Substitutions in a nanobody against a rosid HMA domain-containing protein

The target is an HMA domain-containing protein from rosids: MKQKIVIKVQMNCQKCRTKALKVVASANGVNFLGLEGDDKDKVVVIGDGMDAVKLINCLRKKVGHSDIISLGEVEAK

Starting nanobody, numbered sequentially along the chain: QVQLQESGGGSVQAGGSLRLSCVASGSTSSINQMDWYRQAPGKQRELVAGINSYGVTIYGDFVKGRFTISRDNAKNTVYLQMDSLKPEDTAVYYCAAWVSSESYRIYWYWGHGTQVTVSS

Here is the predicted structure of the unmutated complex.
Amino acid sequence: MKQKIVIKVQMNCQKCRTKALKVVASANGVNFLGLEGDDKDKVVVIGDGMDAVKLINCLRKKVGHSDIISLGEVEAK
Amino acid sequence: QVQLQESGGGSVQAGGSLRLSCVASGSTSSINQMDWYRQAPGKQRELVAGINSYGVTIYGDFVKGRFTISRDNAKNTVYLQMDSLKPEDTAVYYCAAWVSSESYRIYWYWGHGTQVTVSS
């Protein structure tokens, strides 16, 4: 089973969005990373063995205010 | 529907280099991320590298800077430049793509794989 984490991040520019993705890309266990939402302010991460608390703390420190809005398990085919 | 075709595999001496290519066809505008995975006999398939539609890359821990993923959006192609190859890199390398459907499901498509063999 893989984890899926969706994090809303306060970010208003493409530079900030890229920074958020790079923070996520540095985390252990990441298989998929992307942006969702009309404002592209939701970071979607799918992976295995990820530490959601460490991830959101890194985003808060390096990018901006961040909240986990969804945390669950998914089956990857 | 997405189809993936790998190429560039082969045999090489340790310390050598290979460049793998993967061409995507079909509904390619729906591709969110393209990856390389590998599987050696008796082992589980493991992530080598991935690159998403924003150009952000991820790498497996074992890569340690030896491999580089890149893409050419005009050709719907991703590449894996593999340098400083070791016998431990011997495996079948698979191209994979993460695709969103109109029903909000995420599908994970796979190529047929290309063999990489590294001799000491």

All structures and binding outcomes here are computed predictions, and none has been measured.

1. With N52F in CDR2 and Y107T in CDR3, the modelled interface deteriorates sharply from the starting design. Binder N52 hydrogen bonds to the backbone of target L33, and binder Y107 rests against target K77. Phenylalanine cannot make that side-chain bond and threonine has less reach, but the candidate finds no reliable pose, so its contacts cannot be read.

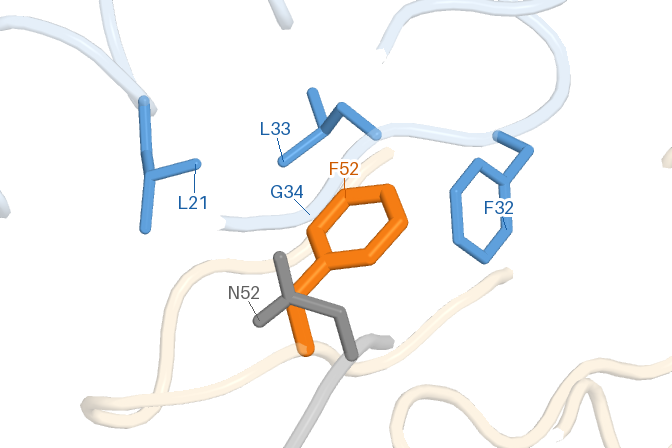
N52F near target F32, L33 and G34, with the old side chain gray, the new one orange and target residues blue. Here and below, any dashes link polar atoms that lie close in one sampled model; a bond that most other predictions lack is treated as absent in the text.

2. Pairing Q33R in CDR1 with I58F in CDR2 makes the modelled interface much worse. Binder Q33 bonds to the backbone of target N31 and L33 and packs against F32, while binder I58 lies against target A25, V30, N31 and L33. Both replacements are larger and may not fit, though the docking is too uncertain to tell.

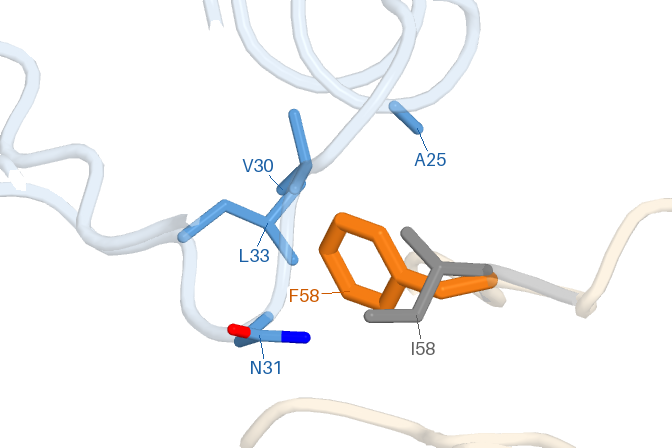
I58F laid onto the earlier design's pose, beside target A25, V30, N31 and L33.

3. Y54N and V56I, both in CDR2, bring a steep deterioration in the modelled interface. The original tyrosine covers target L21 and L35, and the valine touches target L21, K22 and L33. No dependable pose emerges. Losing an aromatic ring over leucines is a plausible cost, but the valine's replacement could also contribute.

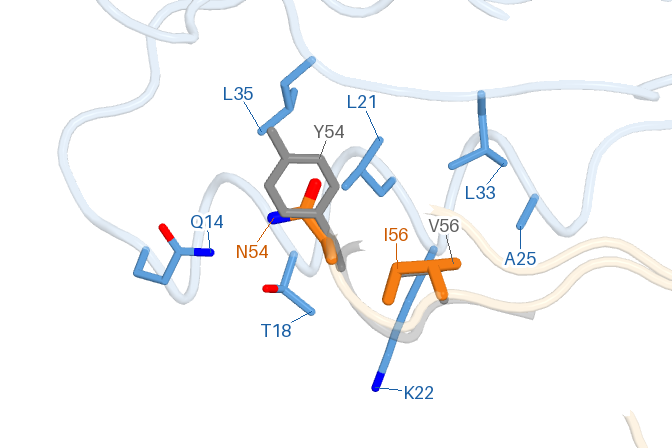
V56I and Y54N near target L21, K22, L33 and L35.

4. Q33T alone causes the modelled interface to deteriorate badly. The candidate has no convincing placement on the target. Threonine is polar but short and branched, so it probably cannot reach the backbone of target N31 and L33 as glutamine does.

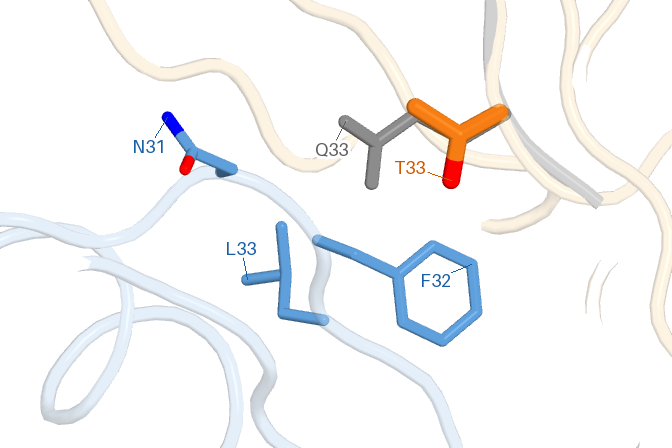
Q33T laid onto the earlier design's pose, beside target N31, F32 and L33.

5. With W108Q in CDR3, the modelled interface improves, and this candidate becomes the incumbent. The tryptophan packs against target K2 and A76, whereas glutamine only grazes A76 and K77. Elsewhere, binder Y104 gains a backbone hydrogen bond to target K4 and packs against E36, while binder V56 loses target L33. Removing the bulky ring may let CDR3 settle better against the target's strands.

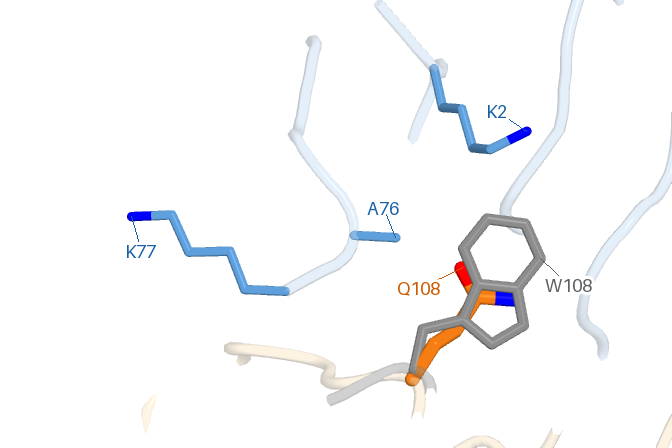
W108Q beside target K2, A76 and K77.

6. N32H in CDR1, together with Y107H, leaves the modelled interface essentially unchanged, so the incumbent stays. Binder H32 packs against target F32 just as asparagine does, while binder H107 gives up the tyrosine's contact with target K77. That contact looks dispensable, unless the substitutions offset each other.

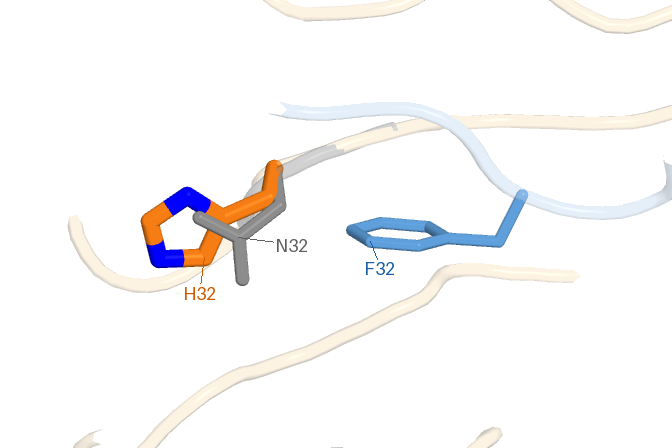
N32H beside target F32.

7. The modelled interface deteriorates heavily with N32I and I58F. Both new side chains keep their predecessors' partners, and binder V56 regains target L33, but binder Y104 loses its hold on target K4 and E36. One of the substitutions may shift the binder enough to loosen CDR3, although neither is isolated here.

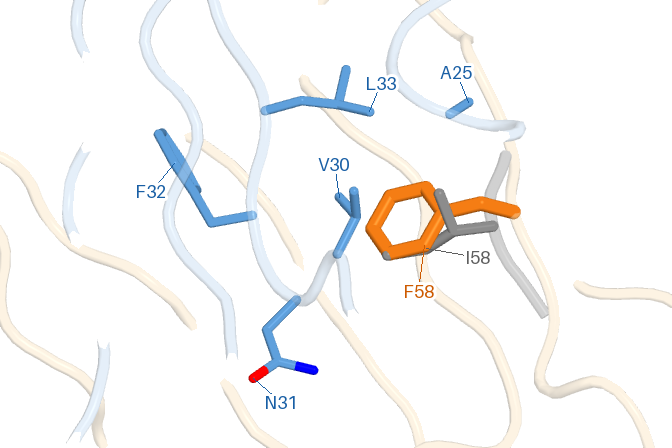
I58F beside target A25, V30, N31 and L33.

8. Combining V56L with Y104I in CDR3 leaves the modelled interface far weaker. Leucine still meets the target helix at L21 and K22. Binder I104 keeps the backbone bond to target K4, which needs no particular side chain, but loses the packing against E36. That loss or a poorer fit of leucine could be responsible.

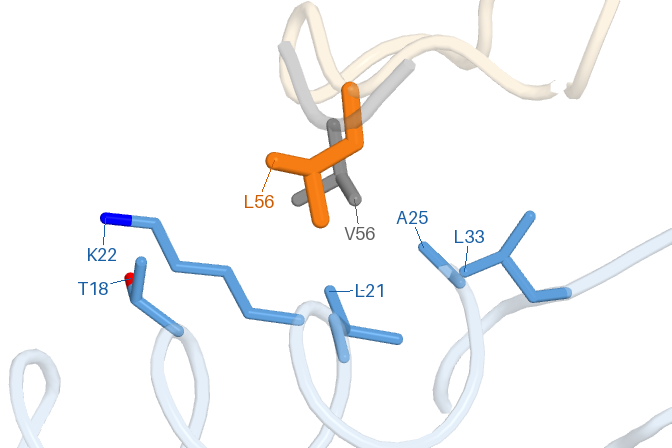
V56L beside target L21, K22 and A25.

9. For N52H with Y107Q, the modelled interface deteriorates markedly. Histidine preserves the bond to the backbone of target L33 and adds packing against L33 and G34. However, binder I58 loses target N31, and binder Q107 has no lasting contact. Since candidate 6 tolerates losing the tyrosine, crowding by the ring at binder position 52 is the likelier cause.

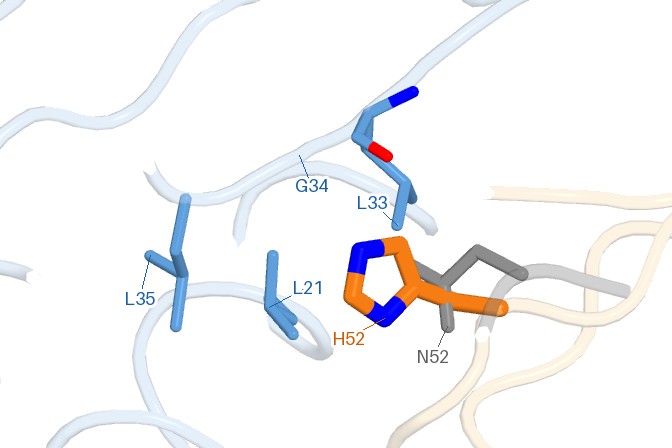
N52H beside target L33, G34 and L35.

10. Q33N produces a large deterioration in the modelled interface. Asparagine still packs against target F32, and binder I106 picks up target V44, but the backbone bonds to target N31 and L33 disappear. The amide is the same and the side chain just one methylene shorter, which suggests that reach is critical.

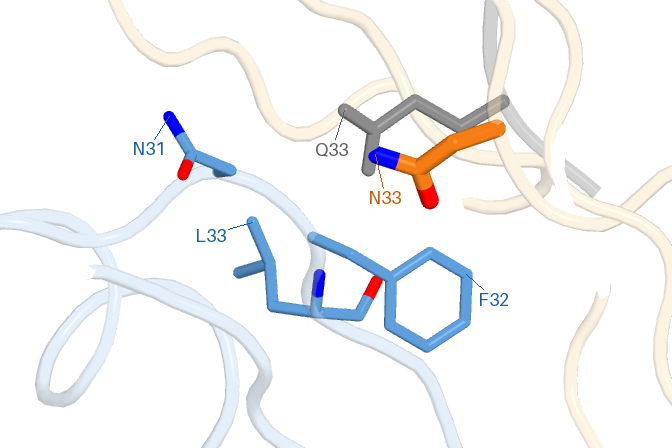
Q33N beside target N31, F32 and L33.

11. With N32D and Y54S, the modelled interface falls well below the incumbent's. Aspartate stays against target F32, but serine only brushes target L21 and no longer covers L35. Binder N52 and V56 gain packing on target L33, while binder Y104 loses target E36. Uncovering the leucines probably hurts, and so might placing a charge beside a phenyl ring.

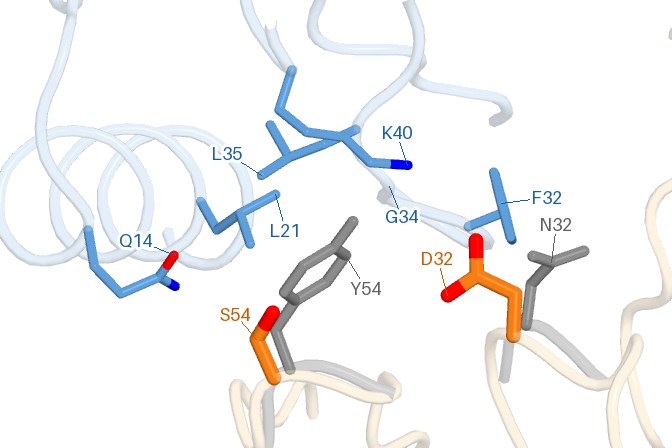
Y54S and N32D near target L21, F32 and L35.

12. Q33V makes the modelled interface deteriorate severely. No trustworthy pose is found. Valine has neither glutamine's length nor its amide, so it offers no side-chain bonds to the backbone of target N31 and L33.

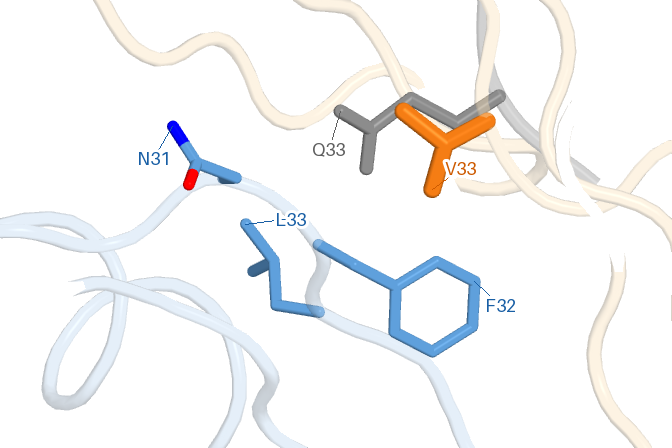
Q33V beside target N31, F32 and L33.

13. D35N in CDR1 plus Y104D improves the modelled interface, and both carry forward in the new incumbent. Binder D35 hardly reaches target N31, whereas N35 bonds to its backbone, and binder Y37 also gains a hydrogen bond to N31. Unlike aspartate, asparagine can donate to a backbone carbonyl. Binder D104 loses the tyrosine's contacts with target K4 and E36, so D35N seems the likelier source of the gain, though it is not tested alone.

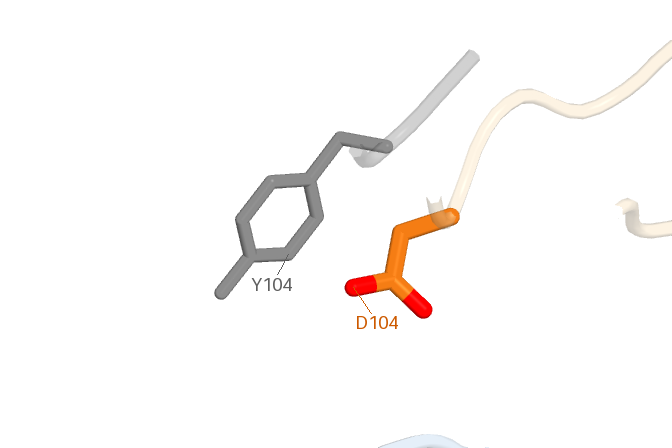
Y104D with the old binder laid onto the new pose, and no target residue close enough to be drawn.

14. On its own, N52F makes the modelled interface deteriorate sharply. The ring packs against target N31, F32 and L33, but the hydrogen bond to the L33 backbone is gone. Added nonpolar contact apparently cannot replace a small, well-placed amide.

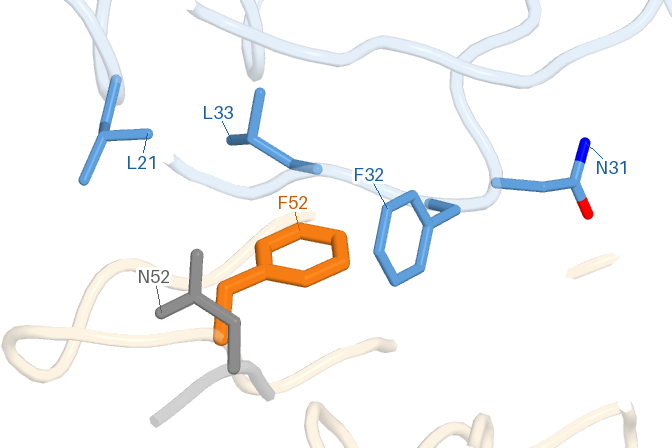
N52F beside target N31, F32 and L33.

15. W98M and the reversion Q108W, both in CDR3, give a much poorer modelled interface. Binder W98 spans target F32 and I46, while methionine reaches only F32. The restored W108 packs against target A76 instead of grazing K77, and binder V56 regains target L33. Less cover on the hydrophobic strand surface may hurt, as may undoing candidate 5.

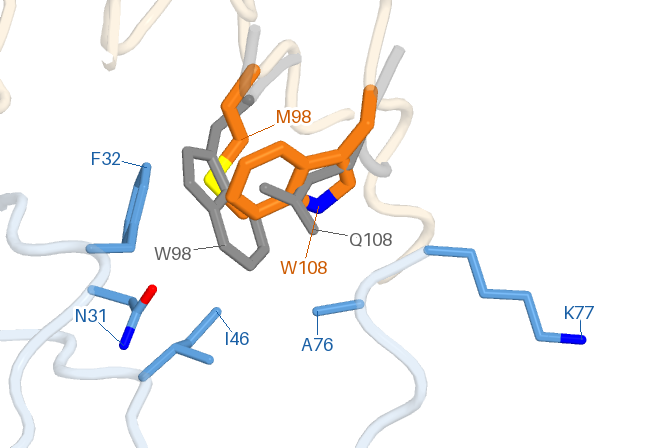
W98M and Q108W near target F32, I46, A76 and K77.

16. The modelled interface deteriorates greatly under N35S and V56A. Serine loses the backbone bond to target N31 and scarcely touches it, while alanine keeps target L21 but loses K22. Binder framework residue W110 also loses a bond to the backbone of target K77. Both replacements seem too short, though their effects cannot be separated.

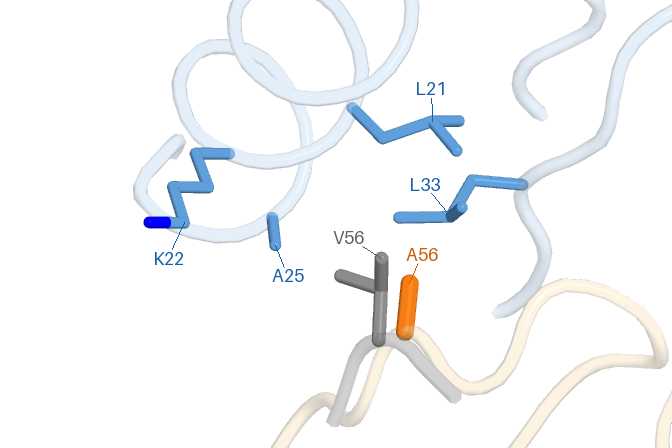
V56A beside target L21, K22 and L33.

17. N52L leads to a major deterioration of the modelled interface. Leucine packs against target L33 but cannot bond to its backbone. Binder Y54 gains target Q14, binder Y37 loses its bond to target N31, and binder D104 comes close to the similarly charged target E36. Taken with phenylalanine and histidine, this suggests the site needs both polarity and compactness.

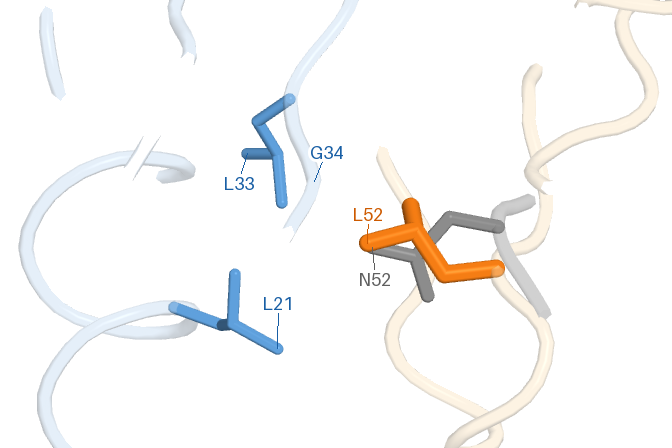
N52L beside target L21, L33 and G34.

18. With N32L and I106H in CDR3, the modelled interface improves, and the candidate replaces the incumbent. Binder L32 keeps the packing on target F32. Binder I106 packs only against F32, whereas histidine also packs against target I46 and hydrogen bonds to K4 and E36. Its ring seems suited to this border between hydrophobic and charged surface, although leucine may share the credit. Binder D104 gains a backbone bond to target K4 but sits near the negative E36, and binder Y37 loses its bond to target N31.

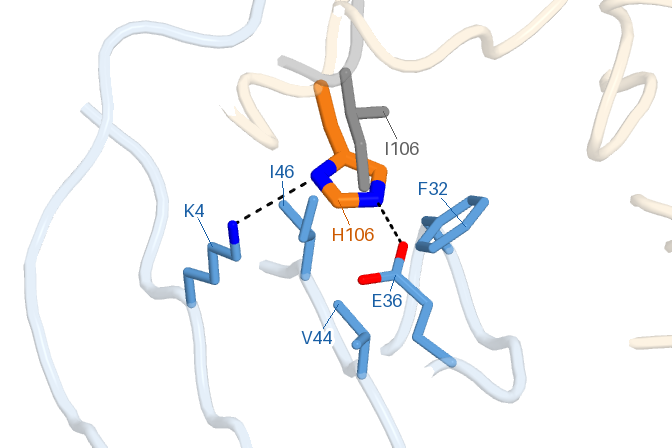
I106H beside target K4, F32, E36 and I46.

The best design overall is candidate 18, which carries N32L, D35N, Y104D, I106H and W108Q. Its pose is confidently predicted, and its modelled interface is far better than the starting one.

Final sequence: QVQLQESGGGSVQAGGSLRLSCVASGSTSSILQMNWYRQAPGKQRELVAGINSYGVTIYGDFVKGRFTISRDNAKNTVYLQMDSLKPEDTAVYYCAAWVSSESDRHYQYWGHGTQVTVSS

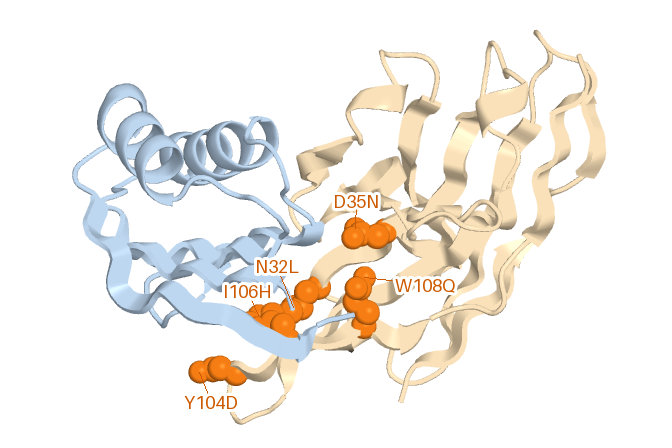
The whole final complex, with the target pale blue, the binder pale orange and side chains that differ from the start as orange spheres.

Against this target, the predictions favor amides that meet the backbone of the N31 to L33 strand. Binder Q33 and N52 have the firmest support, since every single substitution tried at either position is much worse, and binder N35 adds a bond to the same strand. Avoid shorter side chains at position 33, and nonpolar or bulky ones at 52.

Around that strand, the predictions favor fitted hydrophobic cover: binder Y54 over target L21 and L35, V56 and I58 against the helix, W98 over target F32 and I46, and L32 beside F32. Shrinking 54, 56 or 98, or enlarging 56 or 58, fares badly, though only paired substitutions test this.

In CDR3, they favor a polar ring at binder 106 that reaches target K4 and E36, and glutamine rather than tryptophan at 108. In the final model, binder Q108 and W110 both bond to the backbone of target K77. Binder D104 contributes through its backbone, and its charge near target E36 remains a possible liability.